# Antibody design against a bacterial anti-sigma factor antagonist

The starting design is an antibody Fv that sits mainly along a helical stretch near the C-terminus of a bacterial anti-sigma factor antagonist. All structures and outcomes here come from computational prediction and evaluation of the interface, not from measurement.

Target: MSLKVNVEEKSGDVFVFTMAGSIDSDTYKILDDKVMPILDAGAKVAIFDMGGVEYISSMGLNTIFKVQRSLDKTNGTFMMTNIQPQVKKVFDIVKALPSMKVFETIEEVDAYLYKIQQDELEKGNRPL

Starting design: VH: QVQLVESGGGLVKPGGSLRLSCVSSGFKFEDFHMSWVRQAPGGGLEWVANINDDGSKIYYVDSVKGRFTSSRDNTKNSLFLQLNSLRAEDTGIYYCTRIGLLKSNWGQGTLVTVSS VL: DVVLTQSPLSLPVILGQPASISCRSSQSLVFKKGNIFLNWFQQRPGQSPRRLIYKASTRASGVPERFSGSGSGTDFTLEISRVEAEDVGIYYCMQDLQYPWTFGQGTKVEIK

Numbering is sequential along each chain, and binder residues are marked heavy or light. In CDR-H3, heavy Leu101 rests on target Leu113 and Tyr114, and the backbone of heavy 101 to 103 hydrogen-bonds to target Asp110. Heavy Phe32 covers target Glu107 and Ala111, while light Phe31 and Phe37 flank target Leu121. Several salt bridges complete the site. Each candidate is built on, and compared with, the best design so far, the incumbent.

Candidate 1. We evaluate heavy Phe32Tyr + light Leu97Ile + light Trp101Leu. Verdict: a predicted loss. Heavy Tyr32 keeps its packing and adds a hydrogen bond to the backbone of target Glu107. However, light Leu101 loses the tryptophan's faint touch on target Tyr114, and heavy Asp31, His33 and Asp53 each lose a contact with target Lys115. These losses may outweigh the new bond, though no single mutation can be blamed.

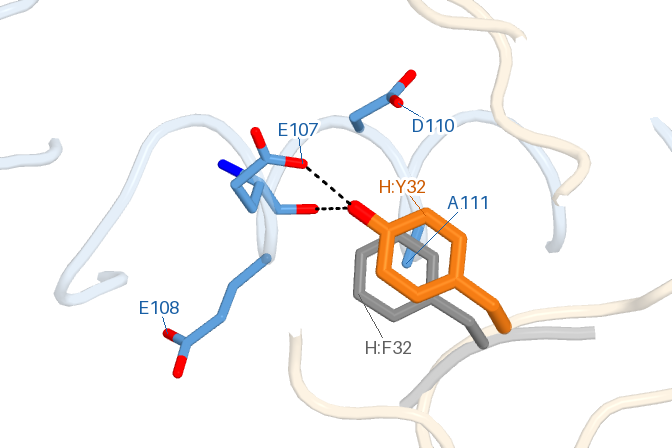
Heavy Phe32Tyr beside target Glu107 and Ala111, with the old side chain gray, the new one orange and target residues blue. The close-ups each come from a single predicted structure, whose polar contacts are dashed; some don't hold up in repeat predictions, and the text doesn't count them.

Candidate 2. Model output for light Tyr54Val: essentially unaltered binding. This framework position stops packing on target Ser11, in a strand beside the helix, while heavy Leu102 picks up target Lys10. The ring appears dispensable, but the incumbent stays.

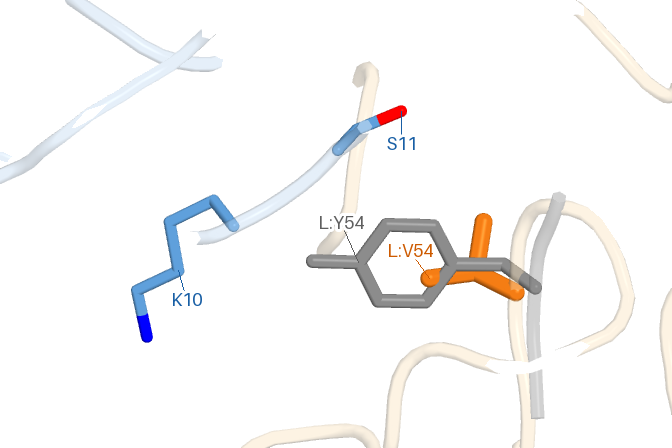
Light Tyr54Val near target Lys10 and Ser11.

Candidate 3. The heavy Asp53Glu variant is predicted to bind about as strongly as the incumbent. The longer CDR-H2 side chain keeps its charge but gives up its salt bridge and packing with target Lys115. Heavy Asp31 and His33 also lose hold of that lysine. These contacts seem to count for little alone, which tempers our reading of candidate 1.

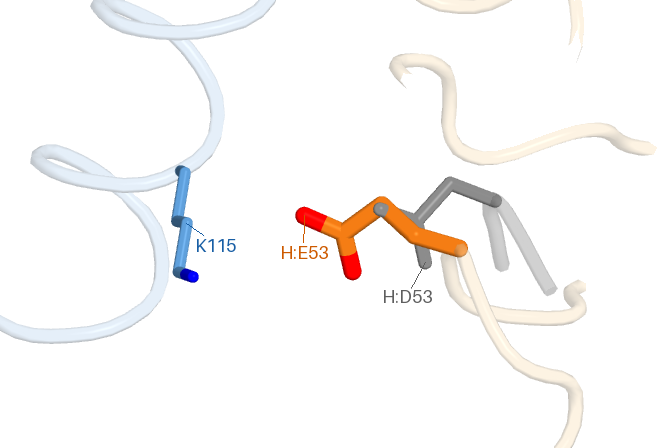
Heavy Asp53Glu beside target Lys115.

Candidate 4. Set against the incumbent, light Phe37Arg is a weaker binder in the prediction. The CDR-L1 phenylalanine lies against target Gln117 and Leu121, and a flexible, charged arginine is plausibly a poor substitute beside leucine. The variant has no reliable modelled pose, so its contacts cannot confirm this.

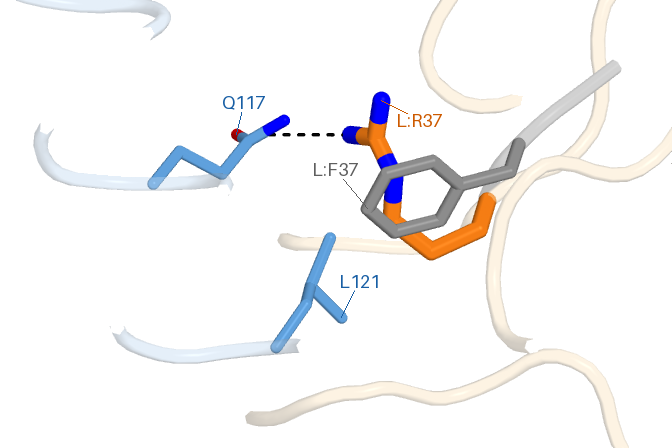
Light Phe37Arg with target Gln117 and Leu121.

Candidate 5. As for heavy Phe32Trp + heavy Ile99Pro + light Phe37Tyr, predicted binding ends up about where it was. Heavy Trp32 extends its packing to target Asp110, heavy Pro99 still meets target Tyr114, and light Tyr37 preserves both contacts of the old ring. Heavy Lys103 loses its salt bridge to target Glu107. Retained packing probably explains the tolerance, and the incumbent stays.

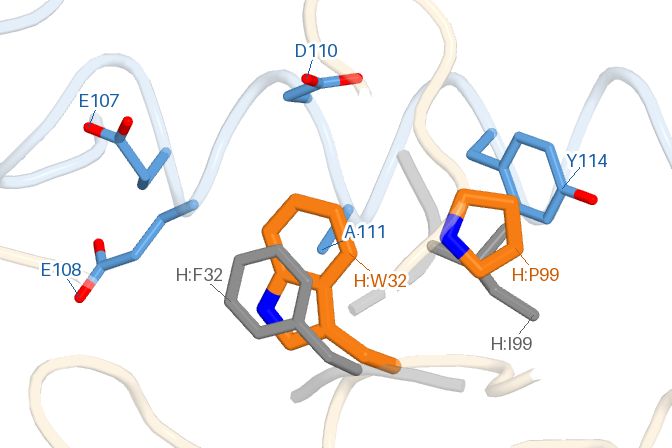
Heavy Phe32Trp + heavy Ile99Pro near target Glu107, Asp110, Ala111 and Tyr114.

Candidate 6. We evaluate heavy Leu101Phe. Verdict: a predicted gain. Phenylalanine keeps the backbone bond to target Asp110 and the packing on target Leu113 and Tyr114, and also reaches target Val14 and Gln117. Heavy Leu102 and light Thr58 now pack on target Lys10. The larger nonpolar ring seems to fill the space between helix and strand better. This candidate becomes the incumbent.

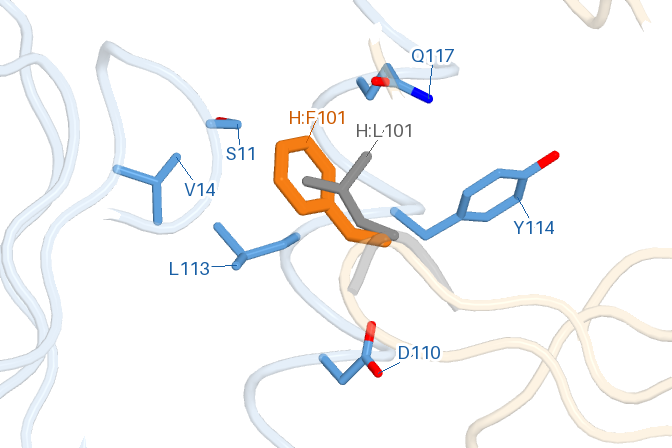
Heavy Leu101Phe among target Val14, Leu113, Tyr114 and Gln117.

Candidate 7. Model output for heavy Arg98Lys + heavy Phe101Leu + heavy Lys103Arg: greatly impaired binding. Both swapped basic residues keep their salt bridges to target Glu107, and heavy Arg103 adds packing on target Ile106. Restoring leucine, however, surrenders target Val14 and Gln117. That reversal probably accounts for part of the drop, but the contacts do not explain its full size.

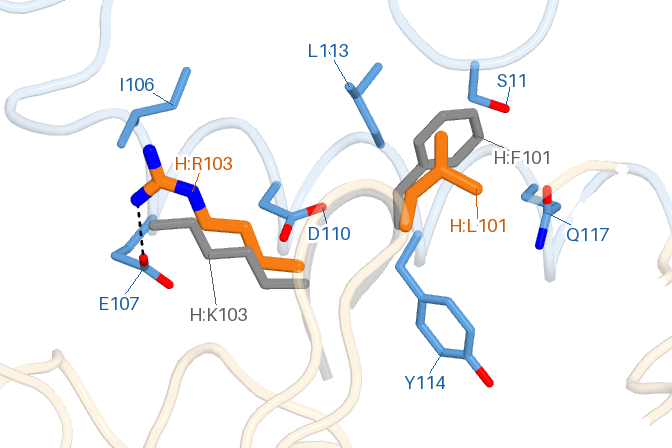
Heavy Phe101Leu + heavy Lys103Arg near target Ile106, Glu107, Leu113 and Tyr114.

Candidate 8. The heavy Gly100Arg + heavy Phe101Met + light Tyr54Trp variant is predicted to bind much less strongly than the incumbent. No trustworthy pose emerges. In the incumbent, heavy Gly100 just grazes target Asp110 and Tyr114, so a large side chain might crowd the loop. The ring of heavy Phe101 also goes, as does light Tyr54, which now bonds to the backbone of target Lys10. We cannot separate these effects.

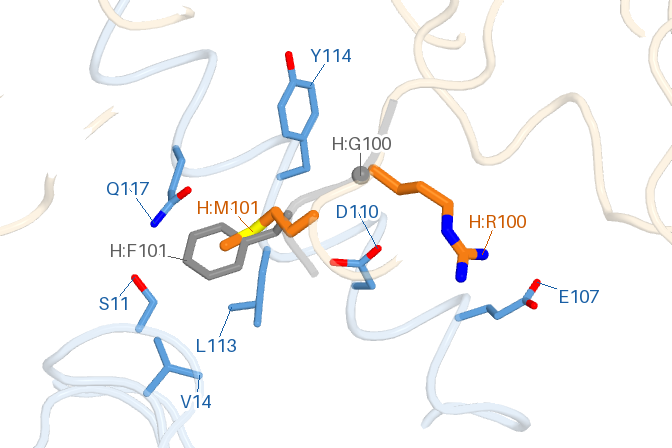
Heavy Gly100Arg + heavy Phe101Met near target Asp110, Leu113 and Tyr114.

Candidate 9. Set against the incumbent, heavy Phe32Leu + heavy Gly100Val + light Tyr54Val is a far weaker predicted binder. Again the pose is uncertain. Light Val54 was tolerated earlier, so suspicion falls on the loss of the ring over target Glu107 and Ala111, or on the replaced glycine. Glycine permits backbone shapes that branched valine resists, though neither heavy mutation is tested alone.

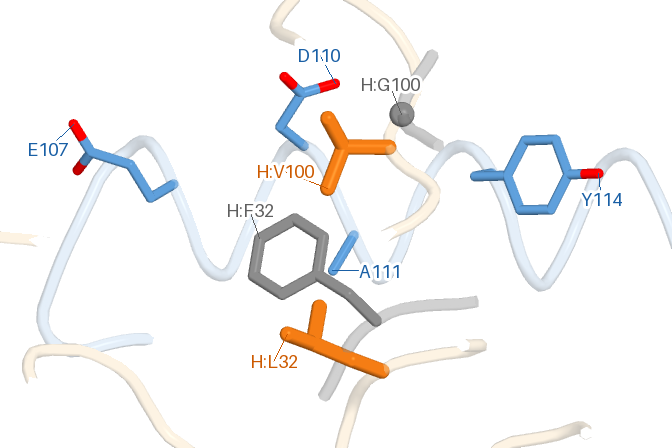
Heavy Phe32Leu + heavy Gly100Val near target Glu107, Asp110, Ala111 and Tyr114.

Candidate 10. As for heavy Arg98Gly + light Phe31Leu + light Tyr54Gln, predicted binding ends up much worse. The mutations remove a side chain that pairs with target Glu107, a ring lying over target Glu120, Leu121 and Gly124, and the tyrosine bonded to target Lys10. Without a dependable pose, we cannot say which matters most.

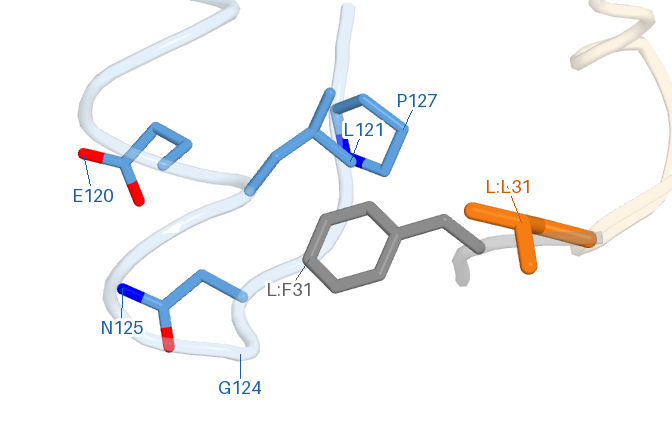
Light Phe31Leu near target Glu120, Leu121 and Gly124.

Candidate 11. We evaluate light Phe37Ser. Verdict: a predicted loss. Small, polar serine holds no lasting contact with the target. Light Asn35 and Tyr99 gain hydrogen bonds to target Gln117 and Gln118 respectively, while light Phe31 leaves target Gly124 and heavy Arg98 loses its salt bridge. Together with the arginine and tyrosine variants, this suggests that light 37 needs a ring against target Leu121.

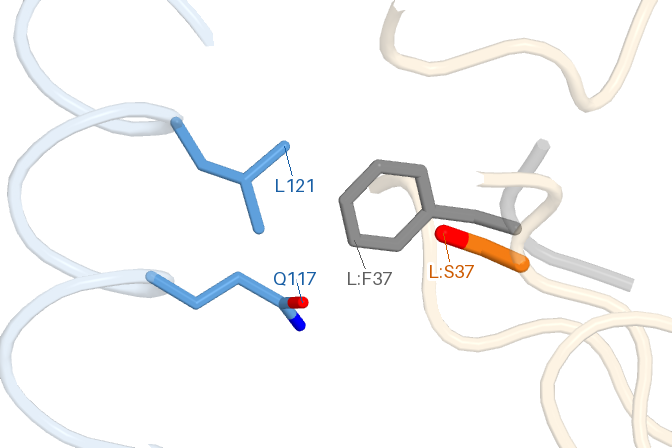
Light Phe37Ser with target Gln117 and Leu121.

Candidate 12. Model output for heavy Asp31Gly + heavy Arg98Lys + light Phe31Leu: severely impaired binding. Glycine removes a like-charge pairing with target Glu108, which ought to help. But heavy Lys98 hardly reaches target Glu107, and light Leu31 trades target Glu120, Leu121 and Gly124 for Pro127. Both of these mutations have appeared in other large predicted losses, so both are suspects.

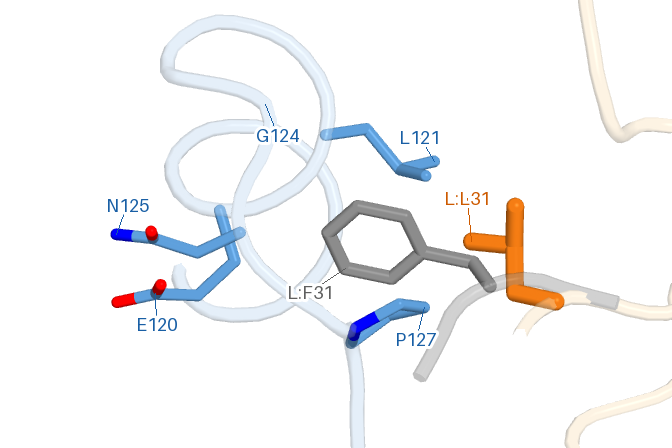
Light Phe31Leu near target Glu120, Leu121, Gly124 and Pro127.

Candidate 13. The light Tyr54Thr variant is expected to bind about as strongly as the incumbent. Its hydrogen bond to target Lys10 disappears, as does the salt bridge of heavy Lys103, while heavy Phe101 and Lys103 gain contacts with target Asp110. As with valine, a smaller residue seems acceptable here. The incumbent stays.

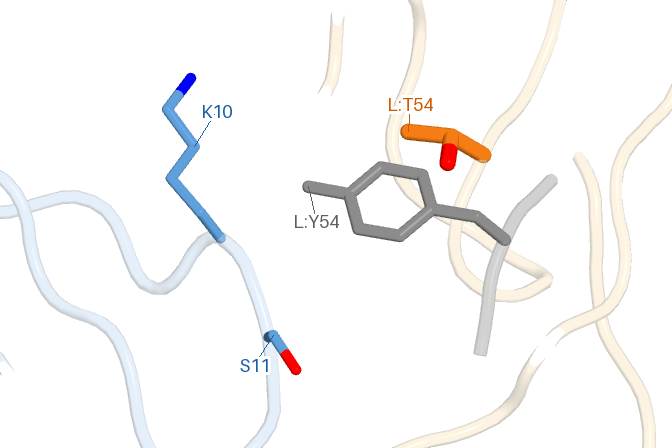
Light Tyr54Thr near target Lys10 and Ser11.

Candidate 14. Set against the incumbent, heavy Phe101His is a weaker binder in the prediction. Histidine retains the contacts with target Asp110, Leu113 and Tyr114 but, like leucine, misses target Val14 and Gln117. Aromaticity alone appears insufficient, since this ring is smaller and more polar.

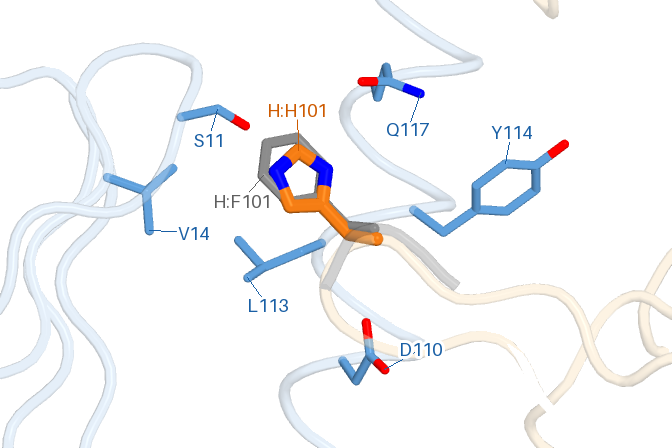
Heavy Phe101His among target Val14, Leu113, Tyr114 and Gln117.

Candidate 15. As for heavy His33Tyr + heavy Leu102Met + heavy Lys103Glu, predicted binding ends up better. Heavy Tyr33 extends from target Tyr114 to Lys115 and Gln118, and flexible heavy Met102 adds target Ile106. Heavy Glu103 keeps the backbone bond to target Asp110, and heavy Phe101 gains another, although heavy 98 and 103 both lose their salt bridges to target Glu107. Broader packing plausibly outweighs those ion pairs, but the credit belongs to the set, which is carried forward.

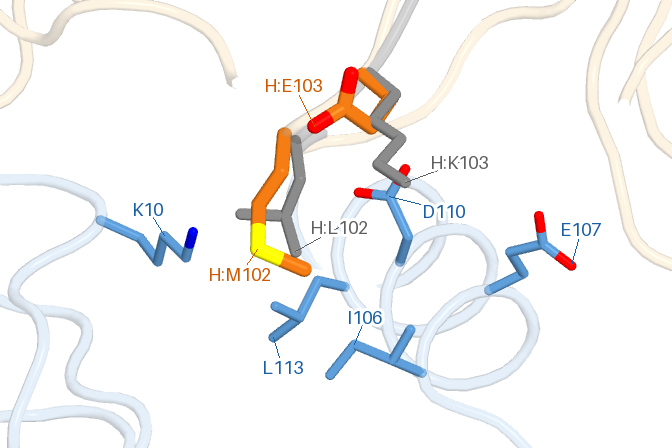
Heavy Leu102Met + heavy Lys103Glu near target Lys10, Ile106, Glu107 and Asp110.

The best design overall is candidate 15, which carries heavy His33Tyr + Leu101Phe + Leu102Met + Lys103Glu. It is predicted to bind far better than the starting design, with moderate confidence in the modelled interface.

Final design: VH: QVQLVESGGGLVKPGGSLRLSCVSSGFKFEDFYMSWVRQAPGGGLEWVANINDDGSKIYYVDSVKGRFTSSRDNTKNSLFLQLNSLRAEDTGIYYCTRIGFMESNWGQGTLVTVSS VL: DVVLTQSPLSLPVILGQPASISCRSSQSLVFKKGNIFLNWFQQRPGQSPRRLIYKASTRASGVPERFSGSGSGTDFTLEISRVEAEDVGIYYCMQDLQYPWTFGQGTKVEIK

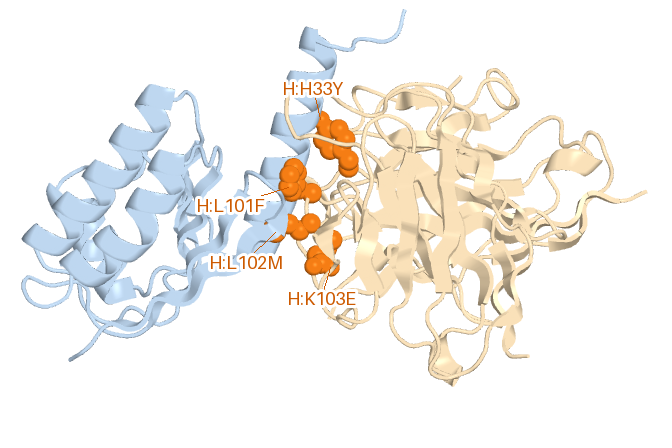
The final complex, with the target pale blue, the binder pale orange and side chains that differ from the start as orange spheres.

For this target, the predictions favor broad packing along the helix, with the CDR-H3 backbone bonded to target Asp110. The clearest preferences are phenylalanine at heavy 101, spanning target Val14, Leu113, Tyr114 and Gln117, and an aromatic ring at light 37 against target Leu121. Heavy Tyr33, Met102 and Glu103 are favored as a group. On less direct evidence, keep rings at heavy 32 and light 31, glycine at heavy 100 and arginine at heavy 98. Light 54 accepts smaller residues, and the salt bridges to target Glu107 and Lys115 appear expendable. Above all, the predictions argue against smaller or more polar residues at heavy 101, and against charged or small polar residues at light 37.